# Swapping side chains on a nanobody against a Rieske domain protein

The target was a Rieske domain-containing protein from Bacteroidota, possibly a single domain of it. Its site spanned strands and loops bearing aromatic, aliphatic and polar side chains.

Target sequence: MKRLSIVMVLCSCFTTCRTPYDDIPIRDVNFTISINATNLIHTGGYEYFTGGISGIVIYRFDISTFYAYDRACPYDWADGGCVSVVELTLYDSLCGSSFNILNGYPYSGSKAEHPLRQYQTRLIDDYTLQVYN

Starting nanobody: QVQLQESGGGLVQAGGSLRLSCAASGTISSTDVMGWYRQAPGKEREFVATIFPNGYTIYADSVKGRFTISRDNAKNTVYLQMNSLKPEDTAVYYCAVYDFSGTPTKYWGQGTQVTVSS

All structures and binding effects described here were computed, not measured. Numbering runs sequentially along each chain.

At the start, the binder's three variable loops, CDR1 to CDR3, met around target V86 and Y91, while its framework residues Y37 and F47 contacted target E87. Each candidate was made from the current lead, initially this starting design, and compared with it.

## F to N at position 52, P to M at position 53

The N52/M53 form was predicted to grip the target far less tightly. In CDR2, F52 had rested against target V86, T89, Y91 and S98, and P53 against Y91. No reliable pose emerged, but losing the aromatic ring, proline's rigidity or both may have been responsible.

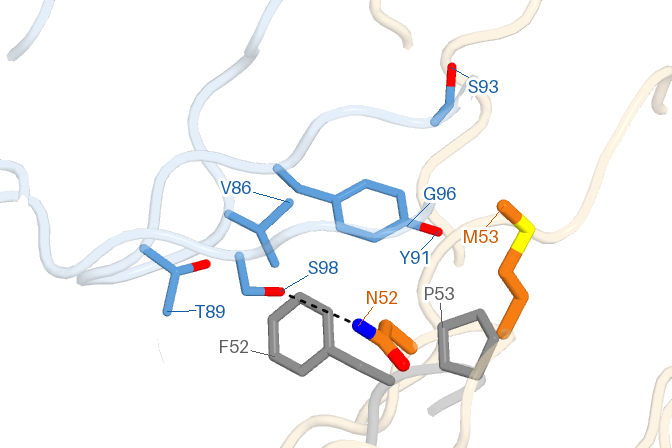
The swaps to N52 and M53 near target V86, T89 and Y91, with old side chains gray, new ones orange and target residues blue. Throughout, dashed lines are the polar contacts of just the one model drawn; some don't hold up in repeat predictions, and the text doesn't count them.

## T to S at position 31, F to Y at position 52

The S31/Y52 variant showed essentially unchanged predicted binding. In CDR1, S31 kept the backbone hydrogen bond to target Y91 and added contact with S93. Binder Y52 preserved the ring's packing and hydrogen-bonded to target T89, yet the pair brought no net benefit and was set aside.

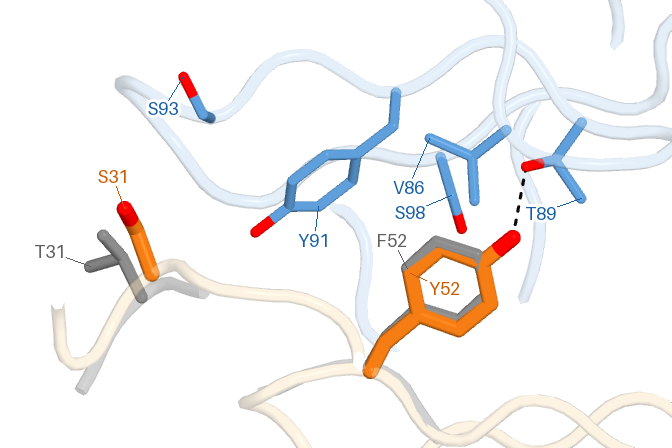
The swaps to S31 and Y52 near target T89, Y91 and S93.

## V to Q at position 33, F to D at position 52

With Q33 and D52, predicted affinity went sharply down. CDR1's V33 had joined F52 in covering target Y91. The candidate could not be placed confidently; polar and charged replacements plausibly suited this largely hydrophobic patch poorly.

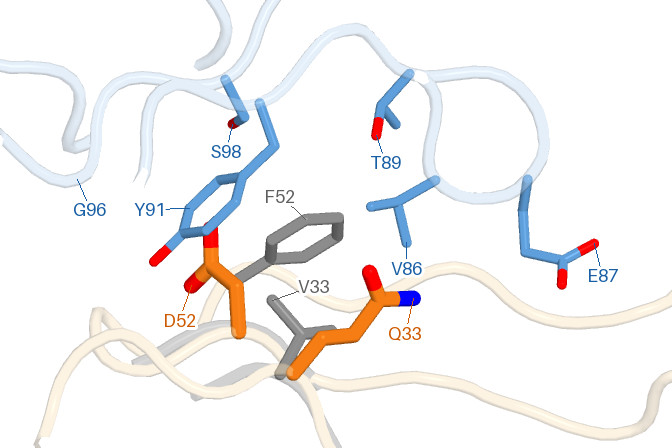
The swaps to Q33 and D52, overlaid on the earlier pose, near target V86, T89 and Y91.

## T to S at position 31, V to M at position 33

The S31/M33 form was predicted to hold the target less tightly. The longer M33 reached target V86 as well as Y91, but binder S31 lost the backbone hydrogen bond and only grazed Y91. Since S31 had kept that bond earlier, methionine's bulk may have displaced CDR1.

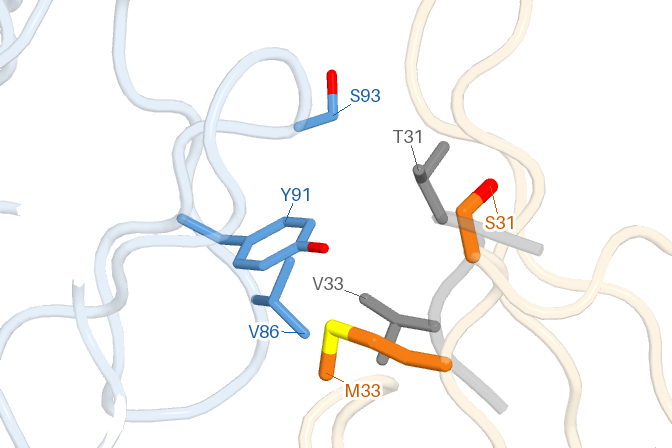
The swaps to S31 and M33 near target V86, Y91 and S93.

## F to Y at position 52, Y to R at position 98

The Y52/R98 variant showed far poorer predicted binding, with no dependable pose. CDR3's Y98 had lain against target V86 and hydrogen-bonded to E87. Because binder Y52 had been tolerated before, arginine was the likelier cause: its charge complements glutamate, but it lacks tyrosine's ring.

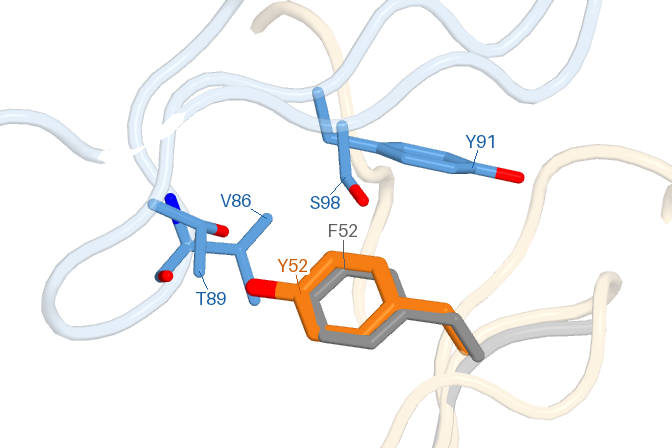
The swap to Y52, overlaid on the earlier pose, near target V86, T89 and Y91.

## Y to L at position 56, P to E at position 104

With L56 and E104, predicted affinity went sharply up. CDR2's L56 retained contact with target Y107, and neighbouring binder I58 gained contact with target L88. In CDR3, E104 hydrogen-bonded to target S84, which proline had only brushed. A neater hydrophobic fit or the new bond could have helped, and both swaps entered the current lead.

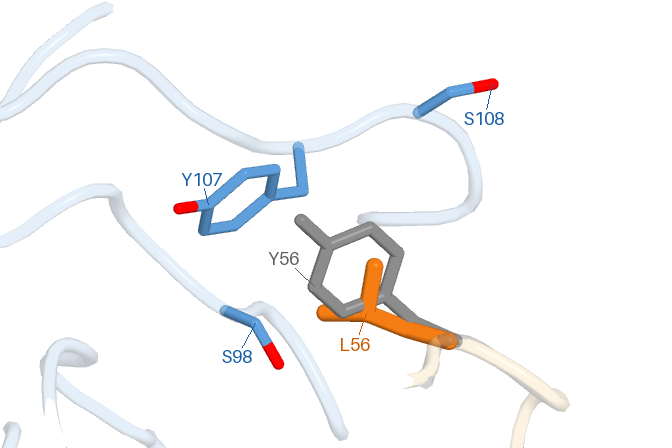
The swap to L56 near target S98, Y107 and S108.

## T to F at position 103

The F103 form was predicted to grip about as tightly as the current lead. Neither side chain at this CDR3 position touched the target consistently, so the ring apparently added nothing and was not kept.

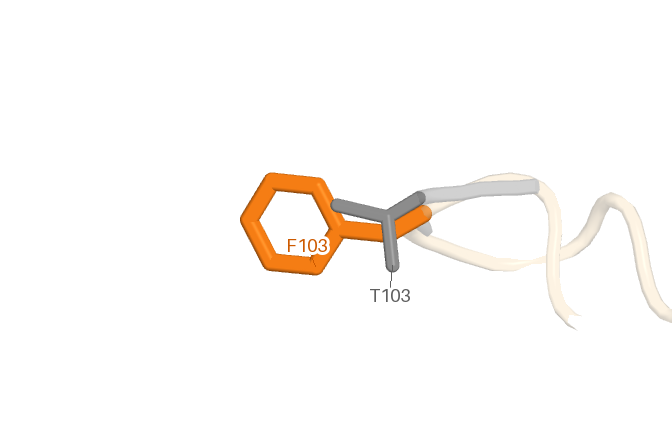
The swap to F103, with no target residue close enough to draw.

## L to K at position 56, E to H at position 104

The K56/H104 variant showed much poorer predicted binding. H104 met target Y48 and hydrogen-bonded to R71 and S84, but CDR2 loosened. Binder K56 left target Y107, I58 lost target L88 and Y107, and N54 lost its hydrogen bond to the backbone of target G109. Those losses seemingly outweighed the gains.

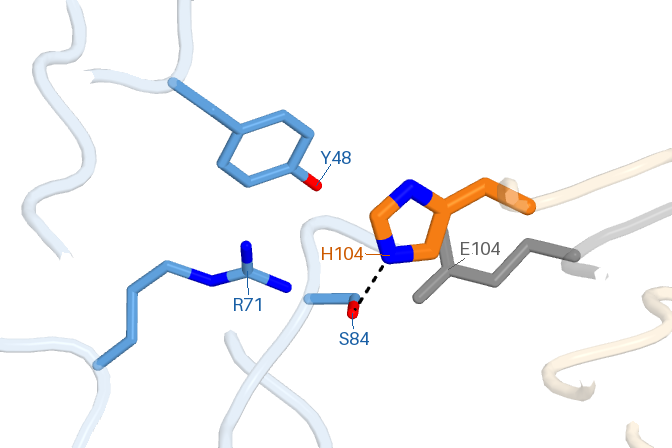
The swap to H104 near target Y48, R71 and S84.

## F to T at position 100

With T100, predicted affinity fell steeply. CDR3's F100 had covered target Y91 and S93. Threonine still touched Y91 and made a backbone hydrogen bond to S93, while binder N54 lost its bond to target G109. The small side chain probably could not replace the ring's broad surface.

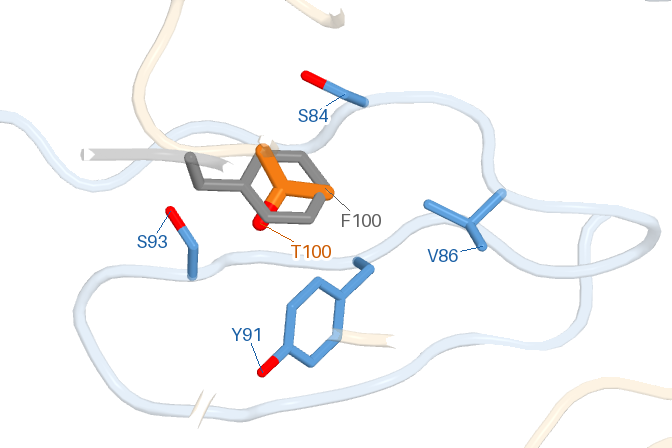
The swap to T100 near target V86, Y91 and S93.

## I to F at position 58

The F58 form was predicted to grip less tightly. The ring kept isoleucine's contacts with target T89 and Y107 but lost L88, and binder N54's bond to target G109 disappeared. CDR1 gained contacts, apparently not enough to offset the disturbance in CDR2.

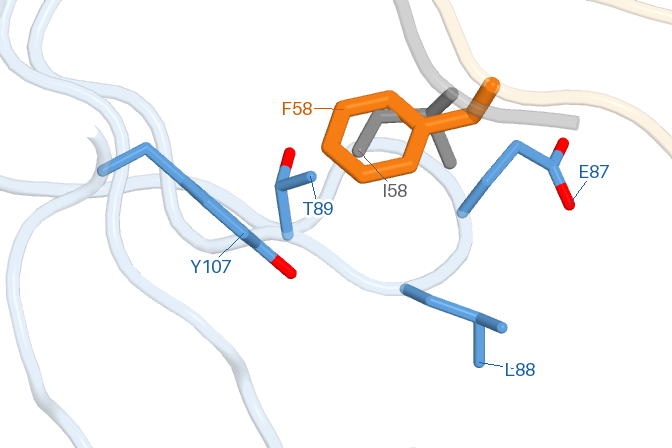
The swap to F58 near target L88, T89 and Y107.

## I to F at position 58, T to F at position 103

The F58/F103 variant showed poorer predicted binding. Contacts with target L88 and G109 were again lost, and binder F103 found no lasting partner to compensate.

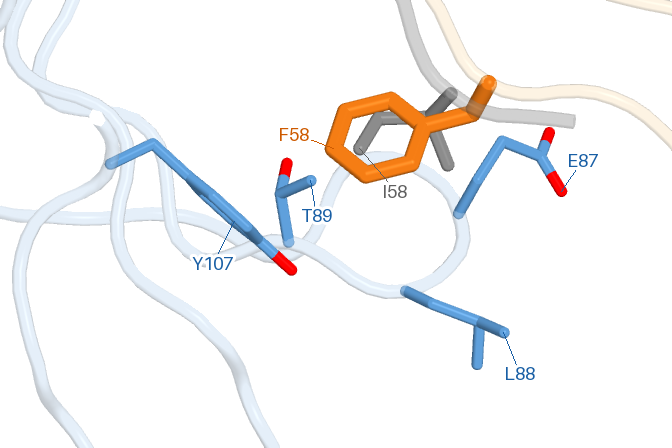
The swap to F58 beside target E87, L88, T89 and Y107.

## T to Y at position 50, L to S at position 56

With Y50 and S56, predicted affinity dropped sharply. CDR2's Y50 pressed against target V86 and E87, which threonine had hardly reached. However, binder S56 merely skimmed target S108, and I58 lost target L88 and Y107. Uncovering Y107 may have cost more than the new contacts supplied.

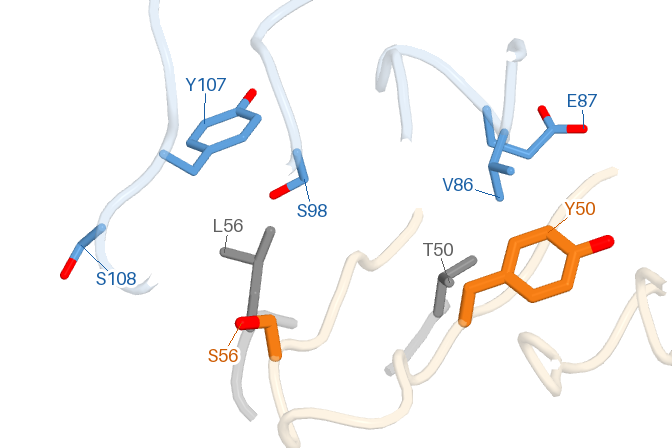
The swaps to Y50 and S56 near target V86, E87, Y107 and S108.

## L to W at position 56

The W56 form was predicted to grip far less tightly. Tryptophan still contacted target Y107, but binder I58 lost target L88. That contact had also been absent with tyrosine at 56, suggesting that large rings crowded this part of CDR2.

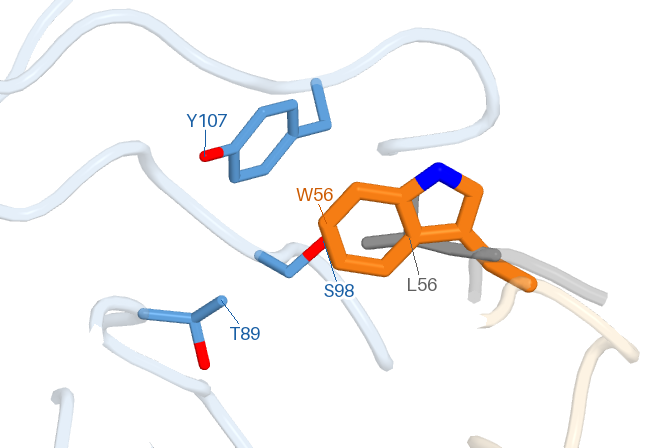
The swap to W56 near target T89, S98 and Y107.

## N to H at position 54, F to S at position 100

The H54/S100 variant showed far poorer predicted binding. Position 54 switched its hydrogen bond from target G109 to S98. Binder S100 made a backbone bond to target S93 but gave up the ring's packing, and E104 lost its bond to target S84. The result echoed the earlier removal of F100, though either swap could have contributed.

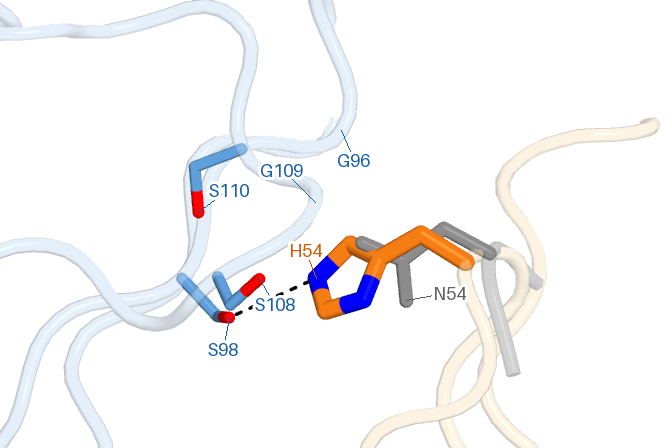
The swap to H54 near target S98 and G109.

## L to I at position 56

With I56, predicted affinity went down. Isoleucine settled against target G109 instead of Y107, and binder I58 lost target L88, although N54 gained a bond to the backbone of target G96. Isoleucine matches leucine's size but branches closer to the backbone, so shape probably mattered.

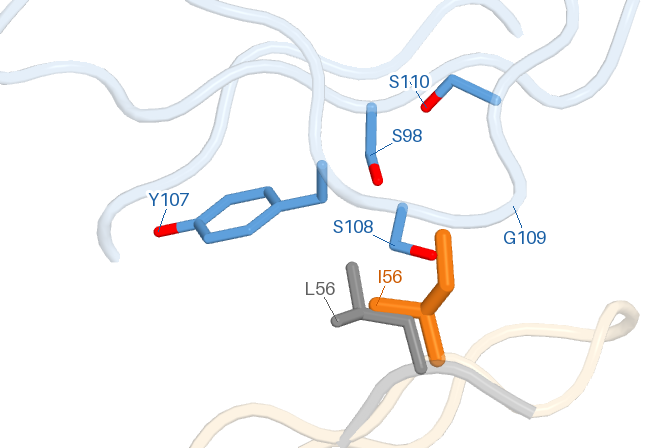
The swap to I56 near target Y107 and G109.

## D to K at position 99

The K99 form was predicted to grip more tightly and became the current lead. Neither residue at this CDR3 position made sustained target contact. Elsewhere, binder T31 gained target S93, F100 gained target S84, and G102's backbone bonded to target R71, while E104 lost its bond to S84. The charge reversal may have acted indirectly by reshaping the loop.

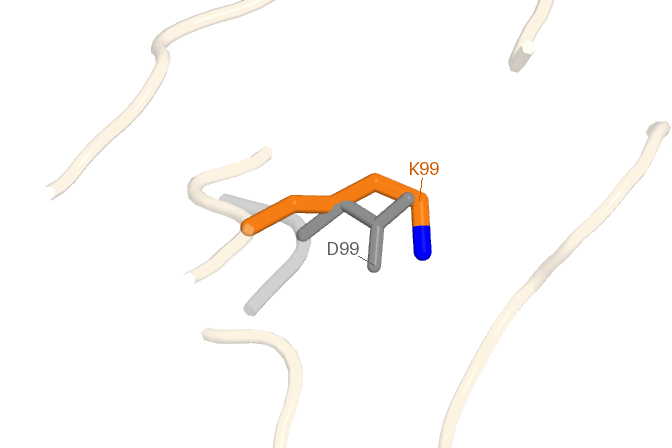
The swap to K99, with no target residue near enough to draw.

## I to F at position 58, G to R at position 102

The F58/R102 variant showed better predicted binding, and both swaps joined the current lead. F58 again kept target T89 and Y107 while losing L88, and R102 retained glycine's backbone bond to target R71. These contacts did not explain the gain. Replacing glycine might have steadied CDR3, but neither swap was tested alone with K99 present.

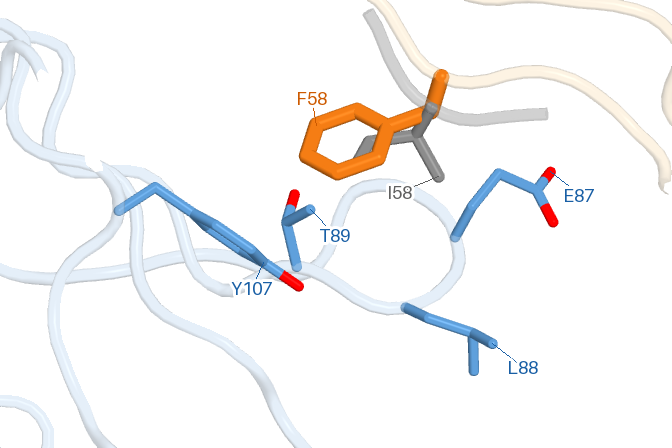
The swap to F58 alongside target L88, T89 and Y107.

## F to Q at position 58, K to N at position 106

With Q58 and N106, predicted affinity went far down. Glutamine made only glancing contact where the ring had covered target T89 and Y107. In CDR3, neutral N106 lost lysine's salt bridge to target E87. That loop also lost contacts with target R71, Y48 and Y46, despite regaining a bond to S84. Both lost packing and lost charge pairing could have mattered.

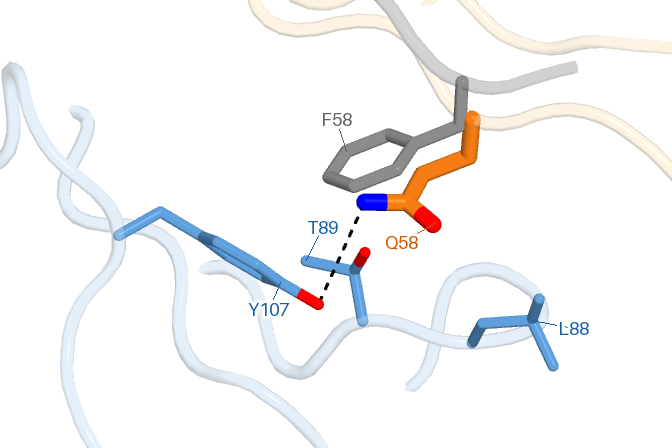
The swap to Q58 near target L88, T89 and Y107.

## The resulting design

The best design carried Y to L at position 56, I to F at position 58, D to K at position 99, G to R at position 102 and P to E at position 104. It was predicted to bind far better than the start, with a confidently modelled interface.

Final sequence: QVQLQESGGGLVQAGGSLRLSCAASGTISSTDVMGWYRQAPGKEREFVATIFPNGLTFYADSVKGRFTISRDNAKNTVYLQMNSLKPEDTAVYYCAVYKFSRTETKYWGQGTQVTVSS

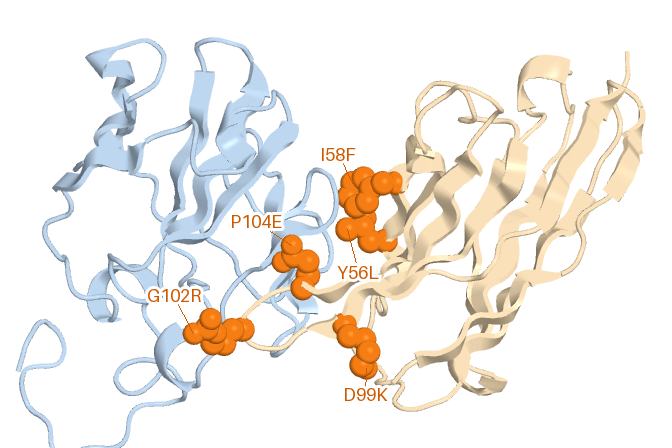
The whole final complex, with the target pale blue, the binder pale orange and the changed side chains as orange spheres.

## What this target wants from a binder

The predictions favored aromatic rings at binder positions 52, 98 and 100, with a compact V33, around target V86 and Y91. Target E87 was held by hydrogen bonds from binder Y37 and Y98, packing from F47 and a salt bridge from K106.

Beside target Y107, they favored leucine at binder position 56 and a hydrophobic residue at 58, where phenylalanine came out ahead only alongside K99 and R102. In CDR3, lysine was preferred to aspartate at 99. Binder R102's backbone bonded to target R71, and E104 to target Y46 and Y48, though neither swap's contribution was isolated.

The predictions argued against replacing the central rings with small polar or charged residues, changing leucine's size or branching at 56, and accepting a new contact at the expense of established packing.